Variants of a nanobody against a Thermoprotei PqqD family protein

A tyrosine marks the site on the target, a PqqD family protein from Thermoprotei, lying midway along a strand that runs beside a partly hydrophobic helix. All structures and outcomes described here were computed, and none was tested by experiment.

Target sequence: MLGFEEIKSKKPLKQGIELGVEGENYIVSLDEERTYALSLSAYYVWQMCEGTKNVEELIHQISEELKASPEATLSEEELREPVTLILNQLAEVGLIKFVD

Starting nanobody (VHH) sequence: DVQLVESGGGLVQAGGSLRLSCAASGFIVSDYDMYWGRQAPGKGREWVSDISPITGDTYYASSVKGRFTISRDNAKNTLYLQMNNLKPEDTALYYCVKKTDYLYIDLFVWGQGTQVTVSS

Structure prediction before any mutation:
Amino acid sequence: MLGFEEIKSKKPLKQGIELGVEGENYIVSLDEERTYALSLSAYYVWQMCEGTKNVEELIHQISEELKASPEATLSEEELREPVTLILNQLAEVGLIKFVD
Amino acid sequence: DVQLVESGGGLVQAGGSLRLSCAASGFIVSDYDMYWGRQAPGKGREWVSDISPITGDTYYASSVKGRFTISRDNAKNTLYLQMNNLKPEDTALYYCVKKTDYLYIDLFVWGQGTQVTVSS
């Protein structure tokens, strides 16, 4: 698993196709053999991975969008670790690739 | 790469038995939640049985309990489904499935399936 400093300049690009929502999970498919159930947090990050922004820029964008939420308390700095974990999980399972 | 290759399906008369195999590669079967699912014609996919990682605890759908037995052979890295007293309603495409639970993501990897057809 890579840390924030190791991936901050990389540009994630989402892979796969949304199939819909099942319960509280977002269903994504890469192919006939691989299906994913994403939490809201993983889905939110995955959707933003369009290959045009690096990880640092994505975290900044997330921070700005969360400021519009009532009761949002996480700073941009505090978002680094959880977003990095989500990106590592997405990359490990093949739902993103880095396209620098 | 993770691969799951099912075999052992076929045509069998009601009351008969079959043993399905799922040869796994790219991972160690005993480290993951492994299960069998099936899809009958015109129906959605149905969970059949699973086996827990490490301890090997087994679980079954009520429709197959007492008739089907899931097992694994760690030396061969293979999952099995022993199906006894087969009924026509057991006719389905049977899939081996690997589930990997991450904190934010559940990954399901499906095999291609093996057809089981139970005739009267």

Numbering is sequential along each chain and follows no antibody scheme, and all swaps were made in the binder. In the starting model, the binder's CDR3 loop paired backbone to backbone with the target strand around Y36 and laid side chains against the helix spanning target L85 to V93. The binder's framework residues W110 and Q112 met target E33.

The first variant combined I105K, D106F and F108D in CDR3. I105 had rested against target Y36, L38, Q89 and L90, while D106 and F108 made backbone hydrogen bonds with target A37 and T35. The variant's predicted grip was far looser than that of the start. It could not be placed reliably, perhaps because lysine brought a charge into a hydrophobic groove, although no swap was isolated.

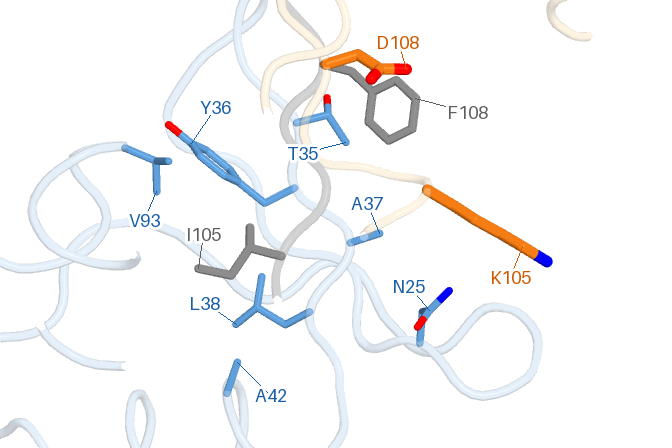
I105K and F108D laid onto the earlier pose near target T35, Y36, A37 and L38, with old side chains gray, new ones orange and target residues blue. Here and below, any dashes link polar atoms that lie close in one sampled model; the discussion ignores those that don't recur across predictions.

Y102Q and I105W changed the same isoleucine and a tyrosine that lay on target Q89, E92 and V93, hydrogen bonding to E92. The pair was expected to weaken the complex greatly. No dependable structure emerged. Tryptophan may have been too large for the groove, and glutamine offered the helix no ring.

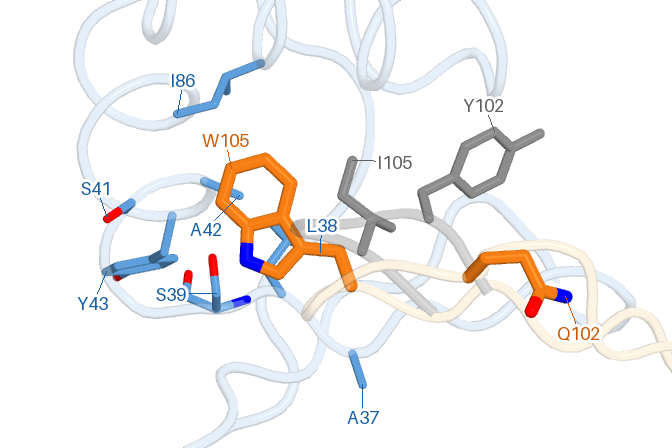
I105W and Y102Q laid onto the earlier pose, with target A37, L38, S39 and I86.

Y104D was paired with F108H, at the position facing target T35. Y104 had bonded through its backbone to target S39 and Q89 and leaned on target S41, L85 and I86. In the model, these swaps strongly destabilized the complex. The new contacts were uncertain, but a short, charged aspartate would plausibly cover that hydrophobic patch poorly.

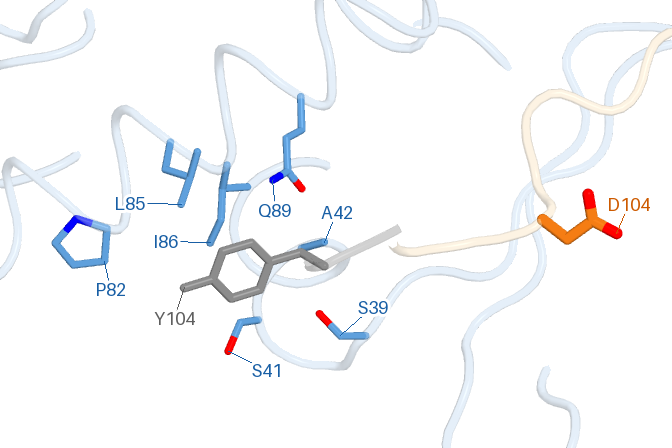
Y104D laid onto the earlier pose beside target S39, L85, I86 and Q89.

F108G and V109G removed the side chains from the residue paired with target T35 and from its neighbor, which grazed target E33 and R34. Introducing them sharply decreased predicted affinity and left the binder's position unresolved. Consecutive glycines probably made this stretch too flexible to pair as a strand.

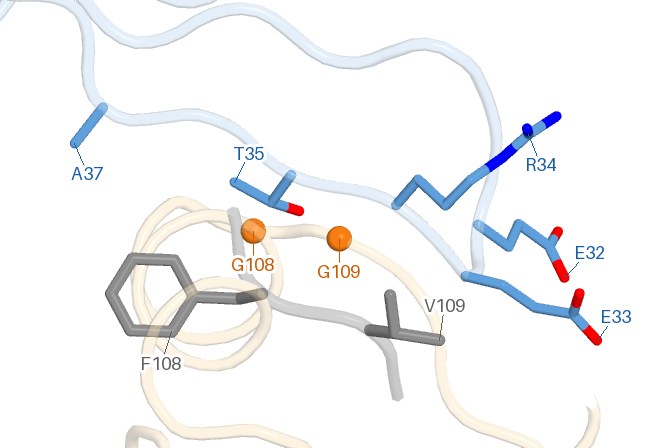
F108G and V109G laid onto the earlier pose along target E33, R34 and T35.

Another variant joined V109G, beside target E33 and R34, to Y102M, replacing the ring on target Q89, E92 and V93. According to the prediction, it bound far worse than the start, with no settled arrangement. Both swaps added flexibility, which may have cost the loop its shape.

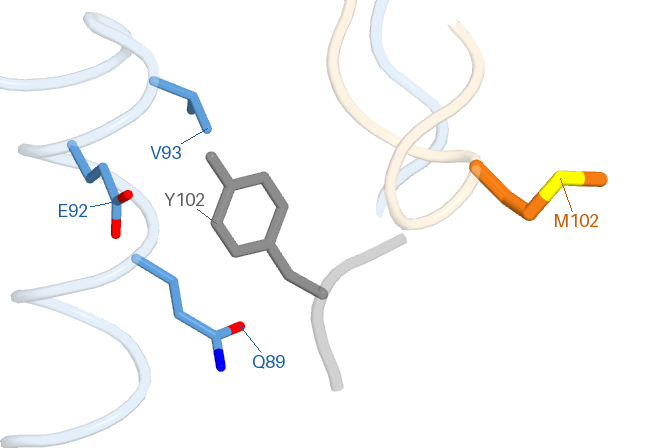
Y102M laid onto the earlier pose against target Q89, E92 and V93.

D106W alone changed a residue whose contact had been a backbone hydrogen bond with target A37. The modelled grip was far looser, and the binder could not be located with confidence. Tryptophan can make the same backbone bond, so the contacts did not explain the loss. Its bulk may have crowded the strand, or aspartate may have helped shape the loop.

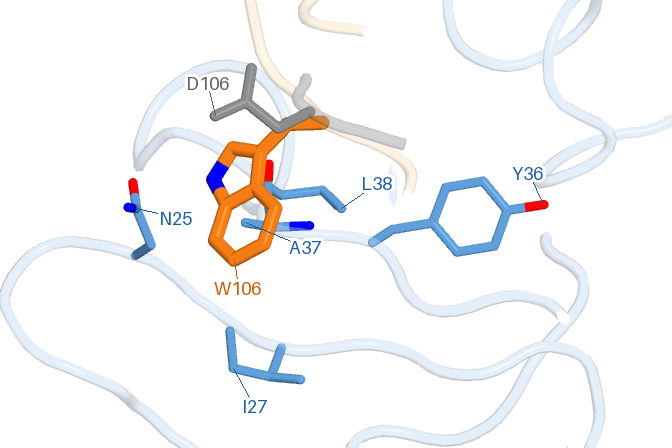
D106W laid onto the earlier pose near target N25, I27 and A37.

Y104I and F108I replaced the aromatic residues at target L85 and I86 and at target T35, respectively. They were expected to weaken the complex severely, and no reliable contacts could be assigned. Hydrophobic character alone was apparently insufficient at one or both positions.

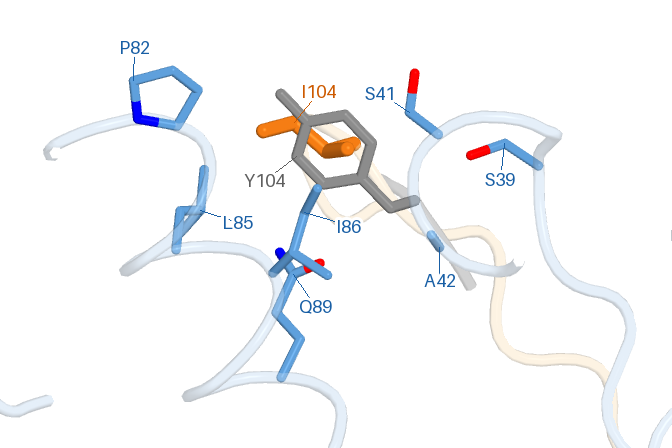
Y104I with target S39, S41, L85, I86 and Q89.

Y102W, made alone, enlarged the ring that lay on target Q89, E92 and V93 and removed its hydroxyl. The swap greatly destabilized the computed complex, leaving its geometry uncertain. This suggested that the helix suited the size or hydroxyl of tyrosine, and that aromaticity was not enough.

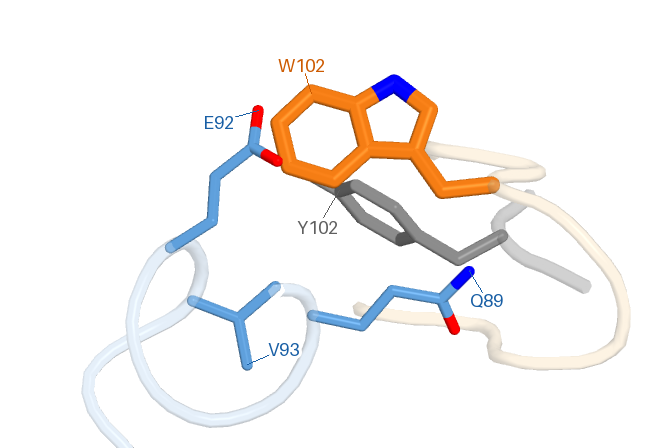
Y102W laid onto the earlier pose against target Q89, E92 and V93.

L103E changed a CDR3 leucine that only brushed target L85 and Q89. Introducing it increased predicted affinity, and this variant became the best design so far. Glutamate brushed the same residues, while binder W110 gained a hydrogen bond to target T35 and binder Y104 lost its contact with target S41. A polar side chain may have suited this peripheral position, though its own contacts did not explain the gain.

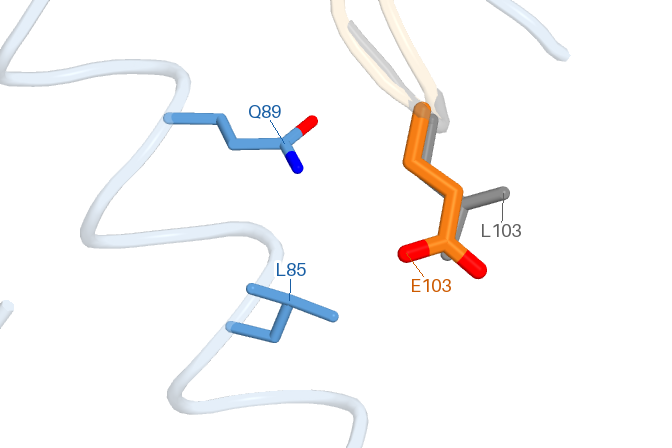
L103E beside target L85 and Q89.

On that background, E103Y and Y104Q replaced the new glutamate and the tyrosine resting on target L85 and I86. The variant was predicted to bind far worse than the best design so far and had no trustworthy placement. Loss of the ring at 104 was a likely cause, for which a ring next door apparently did not compensate.

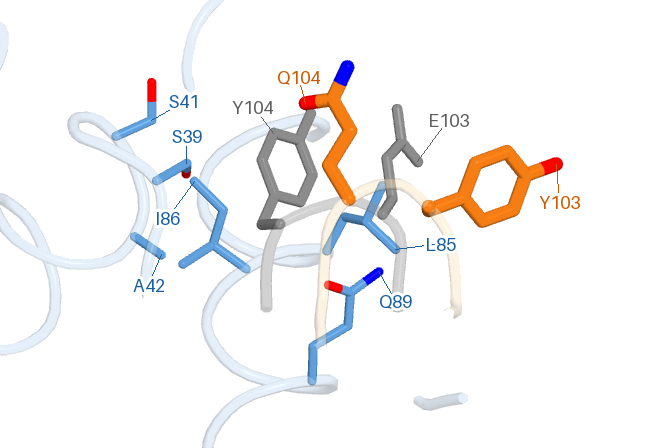
Y104Q and E103Y laid onto the earlier pose near target S39, L85, I86 and Q89.

Y102H, Y104T and L107W were made together. In the L103E design, Y102 touched target E92 and V93, Y104 covered target L85 and I86, and L107 lay against target R34 and Y36. The predicted grip was far looser, and the interface was unresolved. Reduced cover of the helix or crowding at the strand could each have contributed.

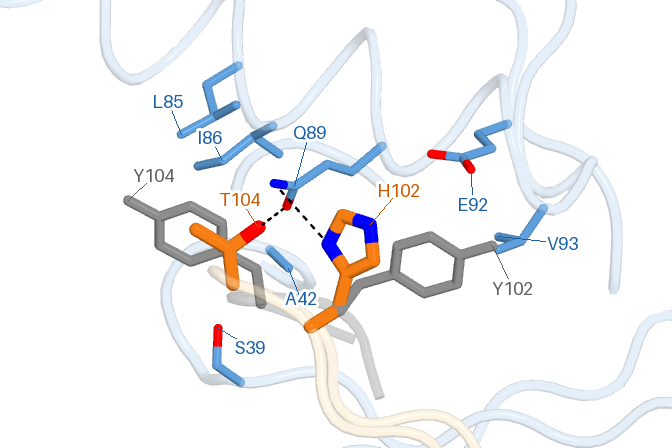
Y104T and Y102H with target L85, I86, Q89, E92 and V93.

I54G in CDR2 and T100D in CDR3 changed residues with no persistent target contact, and came with E103I at the fringe of target L85 and Q89. The set was expected to strengthen the complex and was carried forward as the best design so far. I103 remained marginal, and binder Q112 regained a hydrogen bond to target E33. An indirect effect on loop shape was possible, but no single swap could be credited.

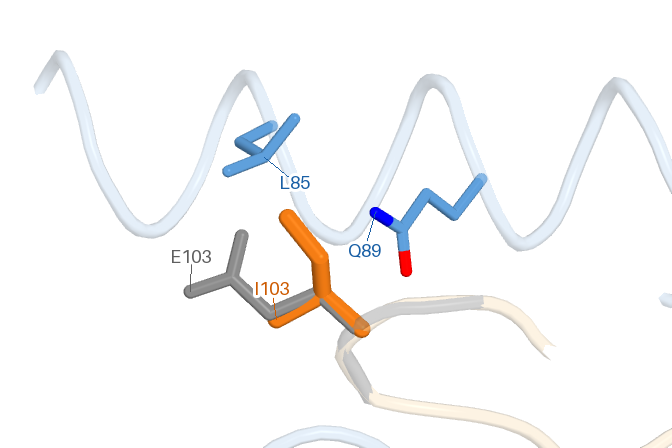
E103I beside target L85 and Q89.

I103E restored glutamate near target L85 and Q89, while V109R replaced a valine that grazed target E33. Together they stabilized the modelled complex, and both were kept in the best design so far. E103 stayed peripheral, and R109 lightly touched target E33 and R34. Arginine may have been attracted to the target's acidic E32 and E33, but no salt bridge appeared and the swaps were not separated.

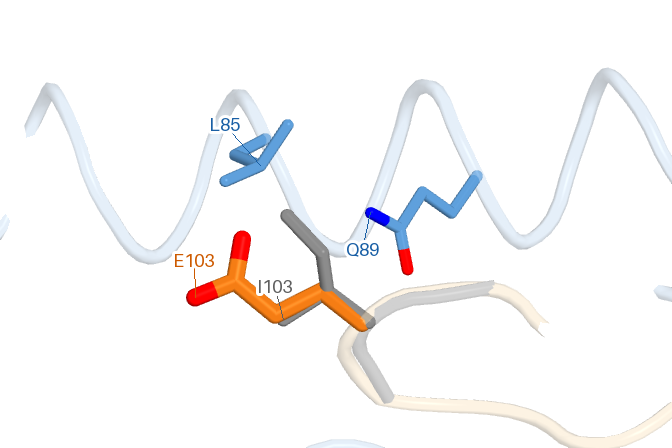
I103E beside target L85 and Q89.

Y102K, I105L and R109F were then combined. Y102 had lain on target Q89, E92 and V93, I105 had filled the groove lined by target Y36, L38, Q89, L90 and V93, and R109 had skimmed target E33 and R34. Introducing the swaps greatly decreased predicted affinity, and no credible arrangement of the complex was found. Lysine may have covered the helix less well than a ring, and leucine's different branching may have fitted the groove poorly, but neither effect could be separated from the loss of arginine.

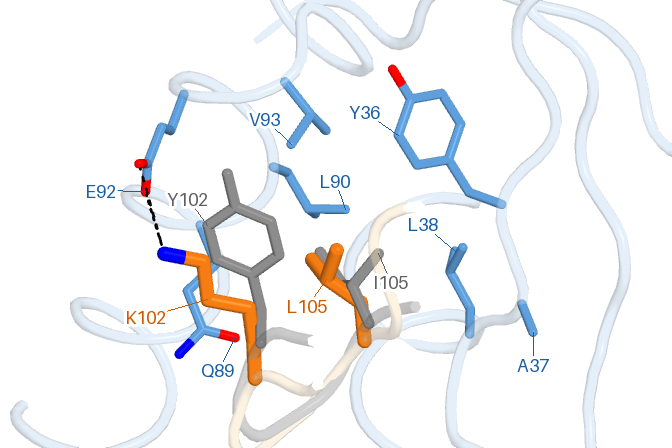
I105L and Y102K with target Y36, L38, Q89, L90, E92 and V93.

E103S and L107V shortened the peripheral glutamate and a leucine that now lay on target R34, Y36 and V93. According to the prediction, this variant bound about as well as the best design so far, and the swaps were not retained. S103 hydrogen bonded to target Q89, V107 held target Y36 and V93 but not R34, and binder I105 lost its contact with target V93. The new bond may have offset the reduced packing.

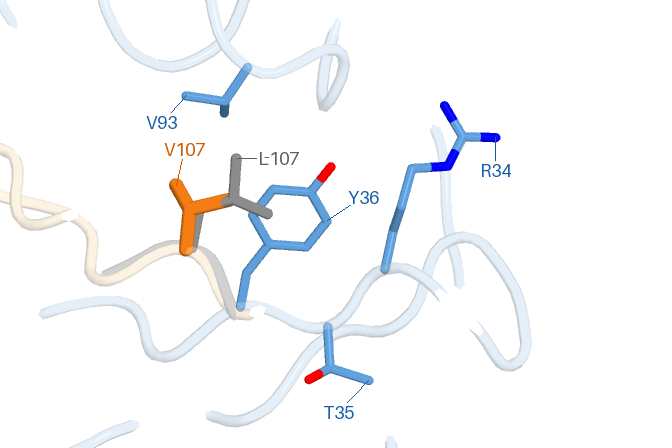
L107V with target R34, T35, Y36 and V93.

Y102G, D106S and F108L removed the ring on target Q89, E92 and V93 and changed the residues paired with target A37 and T35. The variant's computed grip was far looser than that of the best design so far. S106 and L108 kept their backbone bonds, and L108 lay against target I27, T35, Y36 and A37. Binder W47 and Y104 also gained packing against target E22 and Q89, respectively. However, G102 made no lasting contact, Y104 lost backbone bonds to the side chains of target S39 and Q89, and L107 left target R34. A poorer hold on the helix probably outweighed the added contacts.

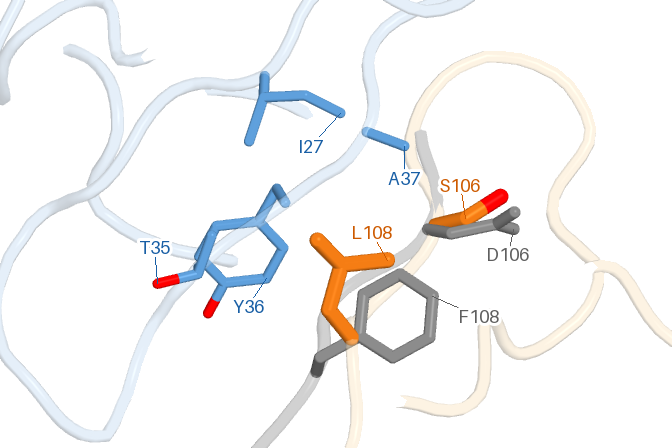
F108L and D106S with target I27, T35, Y36 and A37.

Y102P, I105L and D106S altered the tyrosine on target Q89, E92 and V93, the isoleucine in the groove by target Y36 and L38, and the aspartate paired with target A37. They were expected to weaken the complex severely, and the binder's placement was uncertain. Proline may have both uncovered the helix and distorted the loop, although the other swaps could also have contributed.

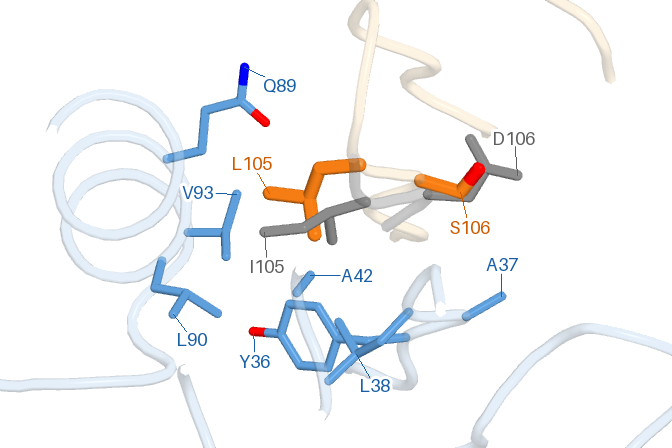
I105L and D106S laid onto the earlier pose near target Y36, A37, L38, Q89, L90 and V93.

The best design overall was the I103E and V109R variant, which differed from the start by I54G, T100D, L103E and V109R. It was predicted to bind far better than the start, and its interface was modelled with confidence.

Final sequence: DVQLVESGGGLVQAGGSLRLSCAASGFIVSDYDMYWGRQAPGKGREWVSDISPGTGDTYYASSVKGRFTISRDNAKNTLYLQMNNLKPEDTALYYCVKKDDYEYIDLFRWGQGTQVTVSS

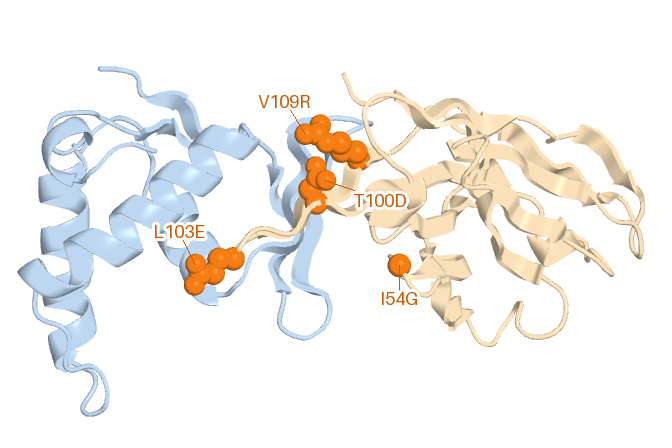
The whole final complex, with the target pale blue, the binder pale orange and the side chains that differ from the start as orange spheres.

The predictions favored a binder whose CDR3 paired with the target strand while covering the adjacent helix. The backbones of binder Y104, D106, F108 and W110 bonded to those of target S39, A37, T35 and E33, and binder framework residues R45, W110 and Q112 added hydrogen bonds to target E32, T35 and E33, respectively. The preferred side chains were tyrosine at 102 against target Q89, E92 and V93, tyrosine at 104 over target L85 and I86, and isoleucine at 105 in the groove between strand and helix. A modest aliphatic residue at 107, leucine or possibly valine, suited target Y36 and V93. Every variant that replaced Y102, Y104, I105, D106 or F108 was predicted to be far worse, although only Y102W and D106W were tried alone. The predictions therefore argued against tryptophan at 102 or 106 and, less directly, against charge or bulk at 105, loss of the rings at 104 and 108, and glycines along the paired strand. They favored keeping this core intact and varying positions at or beyond its edge, with glutamate preferred over leucine at 103 and arginine a possible benefit at 109.